# Binder design against a Brevundimonas DUF2059 domain-containing protein

Target sequence: MALALMLGQALPAAAQTAAPPARSAEVEAKAALVRRYFAAIQFDKMMNGMVESMLQNILADPRIPAEKREVVQDVALESLTAVMPGYMDRVVAVYAEEFTHEELVGVVEFYESPIGRSLTARAVILSRRTGELMEYFQPAFEADMQRRLCERMGCEPEVVPTSKR

Starting binder sequence: MDEDLRRLLRFVSSRIVRSFLLFEAIFYFHHSNFGGAYYLNDKGSRRALRVPRKFFRLFQRFLRRFFRFSRDFDRDR

Structure prediction before any mutation:
Amino acid sequence: MALALMLGQALPAAAQTAAPPARSAEVEAKAALVRRYFAAIQFDKMMNGMVESMLQNILADPRIPAEKREVVQDVALESLTAVMPGYMDRVVAVYAEEFTHEELVGVVEFYESPIGRSLTARAVILSRRTGELMEYFQPAFEADMQRRLCERMGCEPEVVPTSKR
Amino acid sequence: MDEDLRRLLRFVSSRIVRSFLLFEAIFYFHHSNFGGAYYLNDKGSRRALRVPRKFFRLFQRFLRRFFRFSRDFDRDR
Repeated sequence: MALALMLGQALPAAAQTAAPPARSAEVEAKAALVRRYFAAIQFDKMMNGMVESMLQNILADPRIPAEKREVVQDVALESLTAVMPGYMDRVVAVYAEEFTHEELVGVVEFYESPIGRSLTARAVILSRRTGELMEYFQPAFEADMQRRLCERMGCEPEVVPTSKR
Repeated sequence: MDEDLRRLLRFVSSRIVRSFLLFEAIFYFHHSNFGGAYYLNDKGSRRALRVPRKFFRLFQRFLRRFFRFSRDFDRDR
């Protein structure tokens, strides 16, 4: 008989729908828009991808003993899962604070539109393809920076006579 | 908790925090740049420029936090 729970506890359910202060209701309306915006841009997918990549990089670090890698991975994932909902609530609150209701409506309308959906879908491909350009950028930047540093600070010749070893 | 476990926790947690700060900064920078599409979709309204500018402010906020956090980490904290 689960009916006693409904009969005896109507106040908690009503308290959940009790009118909060007007400021609280306004904040909740903006938070709902922010969550809708995050859904439209697939924010959780981007966050999960970042978490996966981050953990792979951390666990590959030799400062983590090989025999502890599995435990560290499991604990980090469990802790992230436990903490993430509260973190996301705070992120939503930052957006609700920084934007007006009108601005949030506009952002949601844009990212739910065909153009917004197209940008969201292409962001993943663009991120990968522009990330691959580091194969060009890194050596070009290092070579140019080395040349300019040598001009200002002097450089030892690479061929230092190894007459004494 | 002993010293070795505390070092391991500090290392993992600080790398996680750095990664989150950088992700948020890049995310806000990306959205500040695509706010032009939002502006064009709103028929060039000057009010539409507020959204890209606010994303850029968030980008600056998190980028500064990333550098501040990295500096404190390097100072053995």

All structures and binding effects were computed from models of the complex, and none was measured.

## 1. p.Glu24Leu, p.Phe27His and p.Arg47Leu

These mutations were predicted to make the binder more potent than the parent sequence, here the starting design. In binder helix 1, Leu24 gave up glutamate's hydrogen bond to target Tyr87 and only grazed that residue and Phe43. His27 kept phenylalanine's contact with target Phe43, lost Ile41 and Met46, and hydrogen-bonded to Tyr95. In helix 2, Leu47 replaced a salt bridge to target Glu102 with packing. Histidine may have suited a site offering both a ring and a hydroxyl, but no mutation was isolated. All three were carried forward.

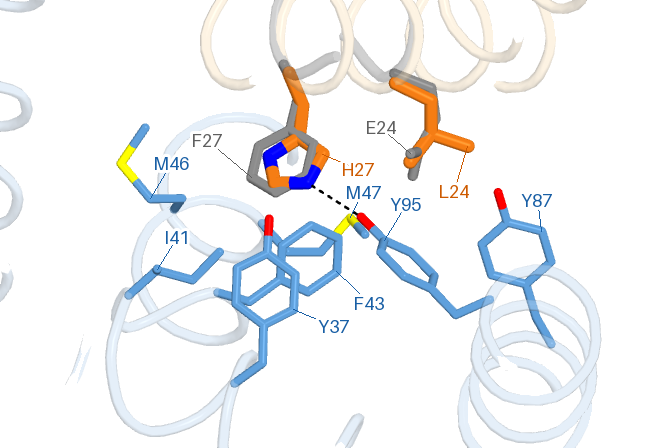
Binder p.Phe27His and p.Glu24Leu near target Phe43, Tyr87 and Tyr95, with old side chains gray, new ones orange and target residues blue. The close-ups each come from a single predicted structure, whose polar contacts are dashed; the text counts only contacts that most of the models share.

## 2. p.Arg15Tyr, p.Phe23Trp and p.His31Phe

This variant was likely a far poorer binder than the parent sequence. In helix 1, Tyr15 lost arginine's salt bridge to target Asp61 and its packing on Ile58, while Trp23 no longer reached target Met47. Phe31 lay against target Tyr111 and Ala123, without histidine's hydrogen bond to Tyr111. Binder Phe20 also lost target Val51, Met54 and Leu80, suggesting that the larger rings had unsettled the helix's fit. The mutations were dropped.

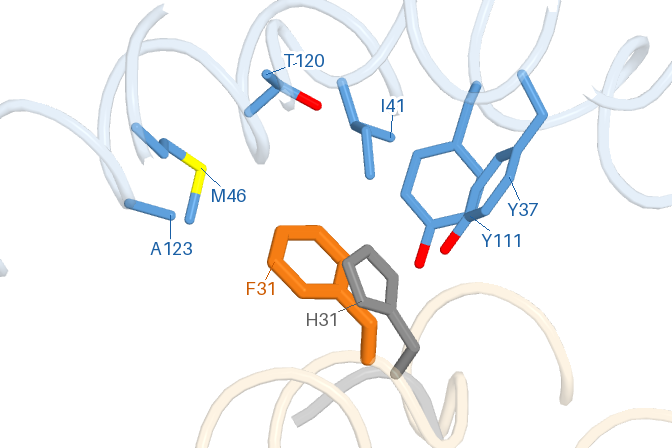
Binder p.His31Phe near target Tyr37, Ile41, Tyr111 and Ala123.

## 3. p.Arg46Tyr, p.Leu47Arg and p.Arg61Tyr

The predicted effect on binding, judged against the parent sequence, was a reduction. Binder Arg46 and Arg61, both in helix 2, had formed salt bridges with target Glu102 and Glu98, and Leu47 had packed on Glu102. None of their replacements made a lasting contact, and binder Phe20 lost part of its packing. Neutral tyrosines probably complemented this acidic surface less well. The parent sequence was retained.

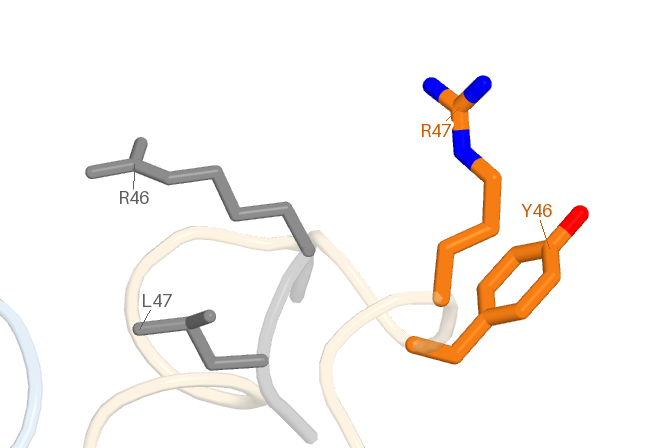
Binder p.Leu47Arg and p.Arg46Tyr, with the old binder overlaid on the new pose and no target residue near enough to draw.

## 4. p.Tyr28Ser, p.Phe34Ile and p.Phe55Leu

With these mutations, predicted binding appeared greatly diminished. Ser28 in helix 1 hydrogen-bonded to target Tyr95 where tyrosine had packed, and binder His27 lost its own bond to that residue. Leu55 in helix 2 kept target Phe99 but lost Tyr95, while loop residue Ile34 contacted target Phe110 instead of Leu119. Removing two rings from around target Tyr95 may have outweighed the new contacts. The variant was discarded.

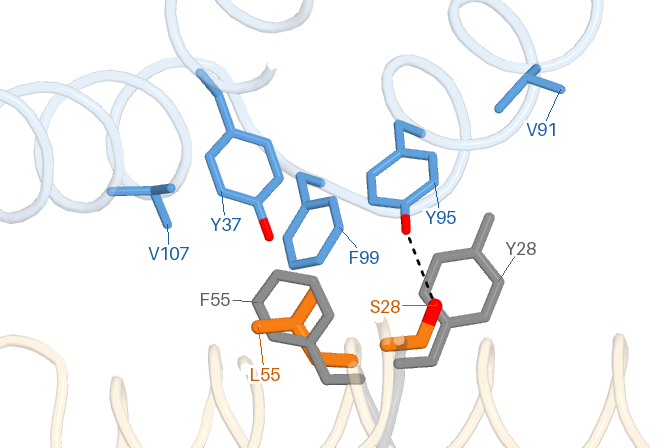
Binder p.Phe55Leu and p.Tyr28Ser near target Tyr95 and Phe99.

## 5. p.Lys54Glu

This mutation was predicted to leave the binder far less potent than the parent sequence. From helix 2, Lys54 had hydrogen-bonded to the backbone of target Glu98, packed on Phe99 and Glu103, and formed a salt bridge with Glu103. The variant could not be reliably placed on the target. Charge reversal presumably removed a hydrogen-bond donor and introduced repulsion among the glutamates. Lysine was kept.

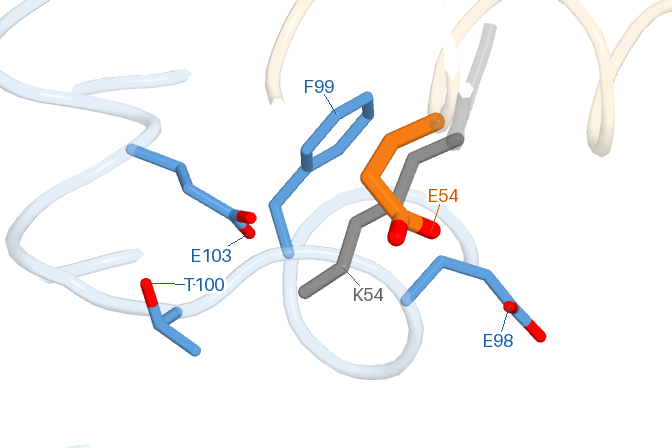
Binder p.Lys54Glu near target Glu98, Phe99 and Glu103.

## 6. p.Tyr38Phe, p.Val51Glu and p.Arg61Ala

The models marked this variant as a much poorer binder than the parent sequence. Binder loop residue Tyr38 had only brushed target Phe110. In helix 2, Val51 had packed on target Glu103 and Val107, and Arg61 had paired with Glu98. No dependable binding arrangement emerged. Adding a negative charge and removing a positive one beside an acidic surface was a plausible cause. None of the mutations was kept.

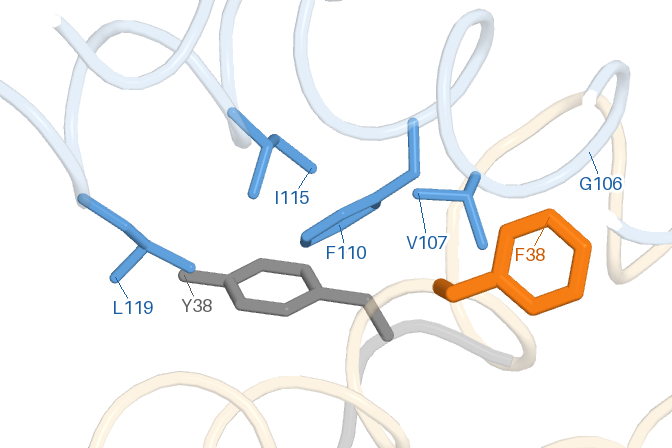
Binder p.Tyr38Phe near target Val107, Phe110 and Leu119.

## 7. p.Phe20Tyr, p.Tyr28Phe and p.Tyr38Glu

Relative to the parent sequence, the computed effect was a reduction in binding. Binder Phe20 had occupied a pocket of target Met47, Met50, Val51, Met54, Leu80, Met84 and Tyr87; Tyr20 lost Met54 and Tyr87. Binder Phe28 still packed on target Tyr95, while Glu38 lost the faint contact with target Phe110. A hydroxyl may have fitted poorly in so nonpolar a pocket, although it was not tested alone. The parent sequence stood.

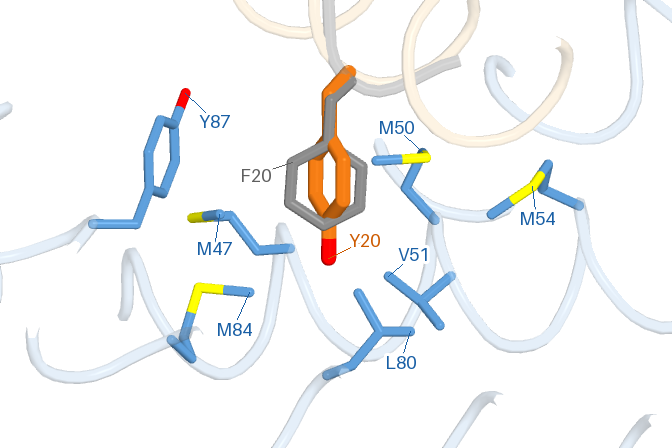
Binder p.Phe20Tyr among target Met47, Met50, Met54, Met84 and Tyr87.

## 8. p.Phe34Asn, p.Phe62Tyr and p.Arg77Gln

In the presence of these mutations, modelled binding appeared enhanced. Binder loop residue 34 exchanged packing on target Leu119 for a hydrogen bond to Tyr111. At the binder's C-terminus, Gln77 hydrogen-bonded to target Arg63, where arginine had made no stable contact and might have been repelled. Position 62 in helix 2 had no persistent contact before or after. Either new amide could have helped, and all three mutations entered the parent sequence.

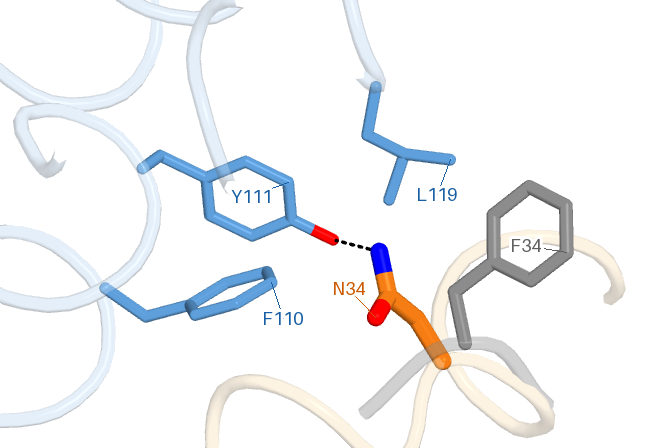
Binder p.Phe34Asn near target Phe110, Tyr111 and Leu119.

## 9. p.Phe20Tyr, p.Asn34Glu and p.Phe55Tyr

These mutations were expected to render the binder far less potent than the parent sequence. Binder Phe20 had filled the methionine-rich pocket, Asn34 had bonded to target Tyr111, and Phe55 had packed on target Tyr95 and Phe99. The variant's position on the target was too uncertain to assign contacts. Adding hydroxyls at two packing sites may have been costly, as may the new loop charge. The variant was set aside.

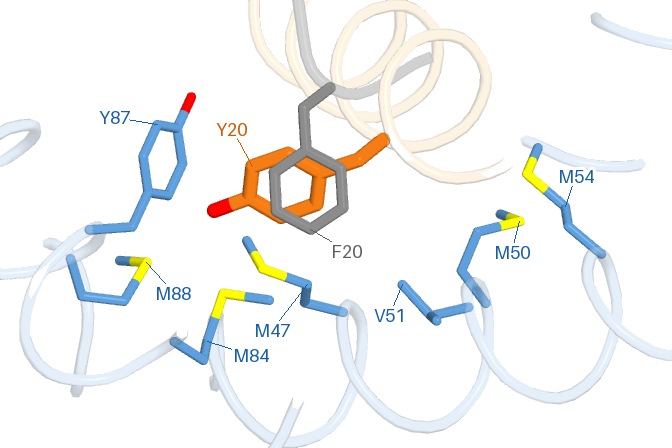
Binder p.Phe20Tyr near target Met47, Val51, Met84 and Tyr87.

## 10. p.Phe20Tyr, p.Leu58Met and p.Arg61Gln

This combination was likely a poorer binder than the parent sequence. Binder Tyr20 gained a hydrogen bond to target Tyr87 but packed only on that residue and Met47. In helix 2, Met58 contacted target Tyr95 rather than Phe99, and Gln61 lost the salt bridge to target Glu98. Binder His27 and Phe55 both lost target Tyr95. Satisfying the new hydroxyl apparently did not offset these losses, and the mutations were dropped.

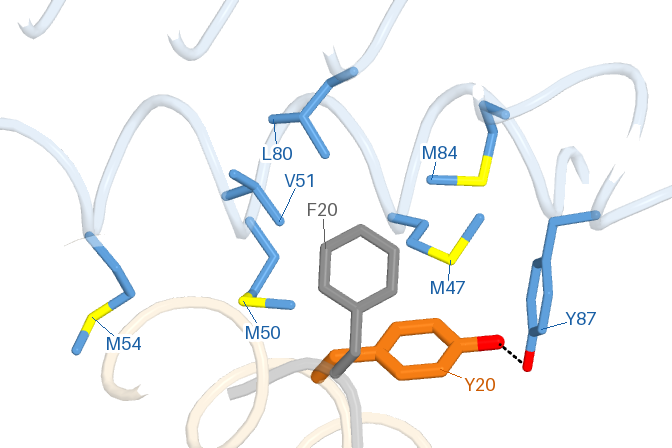
Binder p.Phe20Tyr near target Met47, Met54, Leu80 and Tyr87.

## 11. p.Leu24Ile

The predicted effect on binding, judged against the parent sequence, was roughly neutral. Binder Leu24 in helix 1 had lightly touched target Phe43 and Tyr87, whereas Ile24 packed on Phe43. Binder Lys43 gained a salt bridge to target Glu109, and binder Leu58 a contact with target Glu98, without evident benefit. The site seemed to accept either isomer, and leucine stayed.

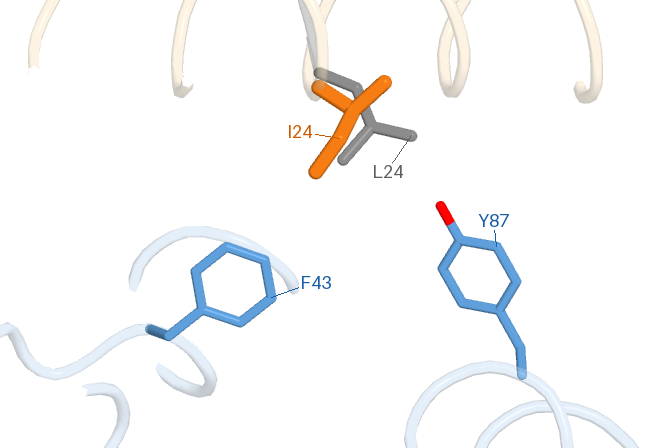
Binder p.Leu24Ile beside target Phe43 and Tyr87.

## 12. p.Leu24Met, p.Val51Phe and p.Phe55Leu

With these mutations, computed binding appeared diminished. Binder Met24 packed on target Phe43, much as isoleucine had. In helix 2, Phe51 contacted target Phe99 and Val107 instead of Glu103, and Leu55 retained target Tyr95 and Phe99. Farther away, binder His31 lost target Tyr37 and binder Val12 lost target Val72. The local contacts did not explain the decline, though redistributed bulk may have shifted the binder. The parent sequence was unchanged.

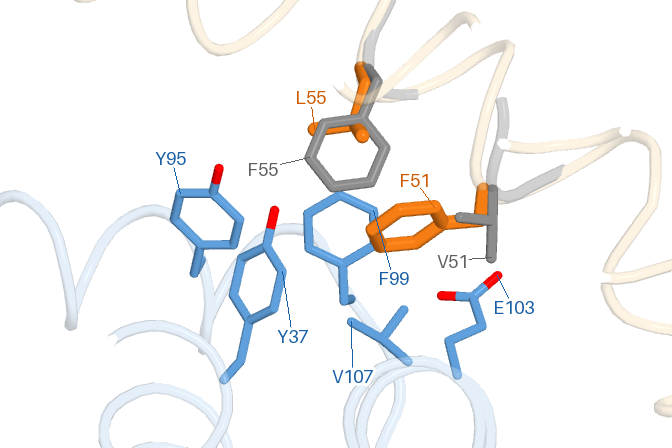
Binder p.Val51Phe and p.Phe55Leu near target Tyr95, Phe99, Glu103 and Val107.

## 13. p.Phe20Arg

This mutation was predicted to make the binder much less potent than the parent sequence. Binder Phe20 had packed throughout the target's methionine-rich pocket, and with arginine no credible complex was obtained. Burying a charge among nonpolar side chains probably carried a heavy desolvation cost. Phenylalanine was retained.

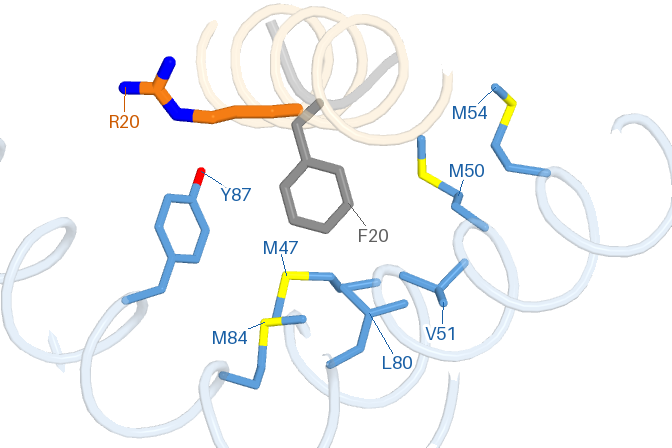
Binder p.Phe20Arg among target Met47, Met50, Val51, Met54 and Leu80.

## 14. p.His31Glu

This variant was likely a better binder than the parent sequence. Like histidine, Glu31 in helix 1 packed on and hydrogen-bonded to target Tyr37 and Tyr111, though it lost Ile41. Binder His27 gained a hydrogen bond to target Tyr37, and binder Leu58 packed on target Glu98. A carboxylate may have accepted hydrogen bonds from the two tyrosine hydroxyls more effectively than histidine. The mutation was carried forward.

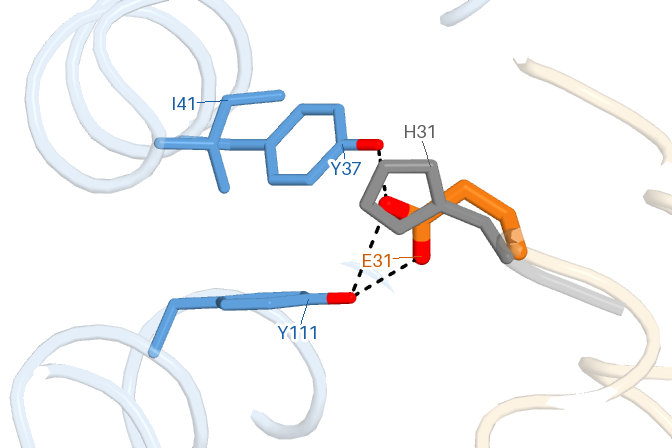
Binder p.His31Glu near target Tyr37, Ile41 and Tyr111.

## 15. p.Leu8Met, p.Glu31Trp and p.Lys54Val

The modelled effect on binding was a large reduction from the parent sequence. Binder Leu8 in helix 1 had packed on target Ile64 and Val72, Glu31 had bridged the two target tyrosines, and Lys54 had engaged target Glu98 and Glu103. The variant found no convincing placement. Losing polar anchors on both helices could account for this, but individual contributions were unresolved. The mutations were discarded.

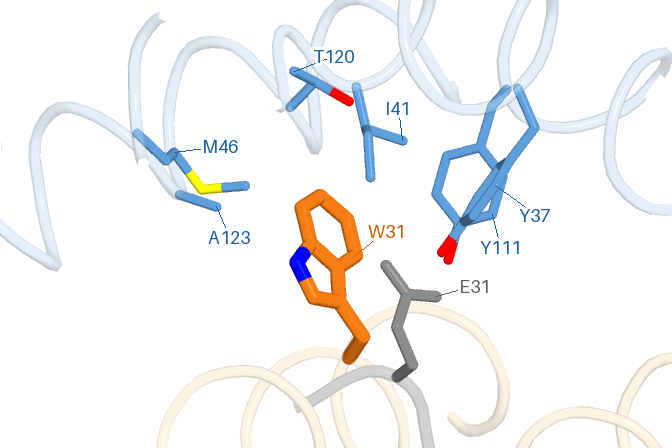
Binder p.Glu31Trp near target Tyr37, Ile41 and Tyr111.

## 16. p.Tyr28Trp, p.Glu31Leu and p.Asn34Tyr

In their presence, predicted binding appeared sharply diminished. Binder Trp28 lost the packing on target Tyr95, Leu31 merely grazed target Tyr111, and Tyr34 made no sustained contact. Binder Val12 and Phe20 also lost packing. The hydrogen bonds from binder positions 31 and 34 were gone, suggesting that hydrophobic bulk could not replace them. The parent sequence was kept.

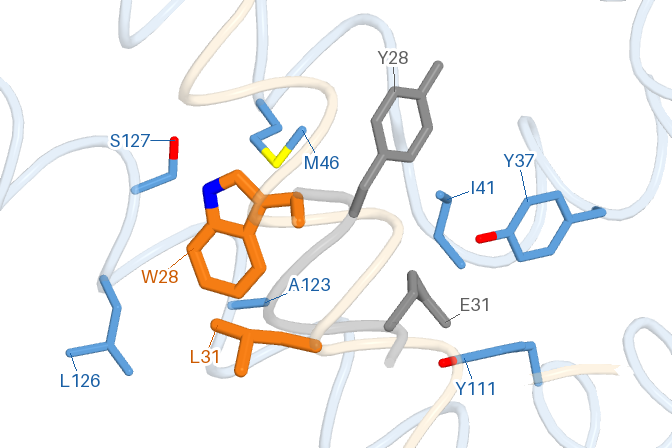
Binder p.Glu31Leu and p.Tyr28Trp near target Tyr37, Ile41 and Tyr111.

## The final design and the target's preferences

The best design was variant 14, which carried p.Glu24Leu, p.Phe27His, p.His31Glu, p.Phe34Asn, p.Arg47Leu, p.Phe62Tyr and p.Arg77Gln. It was predicted to bind far better than the starting design, with a confidently modelled interface.

Final binder sequence: MDEDLRRLLRFVSSRIVRSFLLFLAIHYFHESNNGGAYYLNDKGSRLALRVPRKFFRLFQRYLRRFFRFSRDFDRDQ

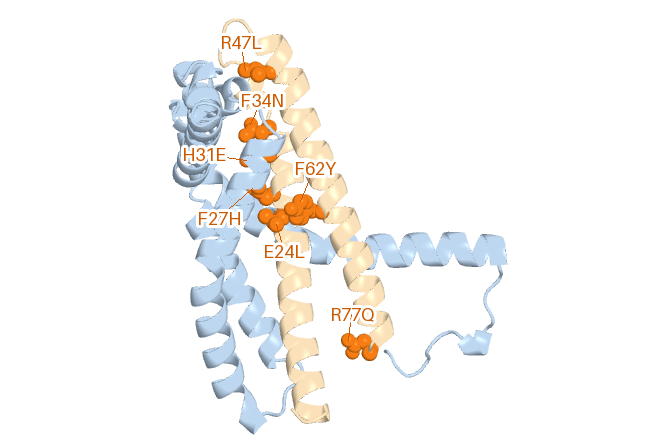
The final complex, with the target pale blue, the binder pale orange and side chains that differ from the start as orange spheres.

Along binder helix 1, the predictions favored nonpolar packing centered on Phe20 in the methionine-rich pocket, accompanied by Leu8, Phe11, Val12, Ile16 and Phe23, with Arg15 pairing with target Asp61. Binder position 24 accepted leucine or isoleucine. Around target Tyr37, Tyr95 and Tyr111, the preferred designs offered hydrogen bonds from binder His27, Glu31 and Asn34, with Tyr28 and Phe55 packing on target Tyr95. Facing target Glu98, Glu102 and Glu103, they presented positive charges, notably binder Lys54, alongside Lys43, Arg50 and Arg61.

The clearest changes to avoid, each tested alone, were arginine at binder position 20 and glutamate at 54. The predictions also disfavored every variant with tyrosine at 20, a hydrophobic residue at 31, or a replacement for Tyr28, Phe55 or Arg61, although those mutations always came with others.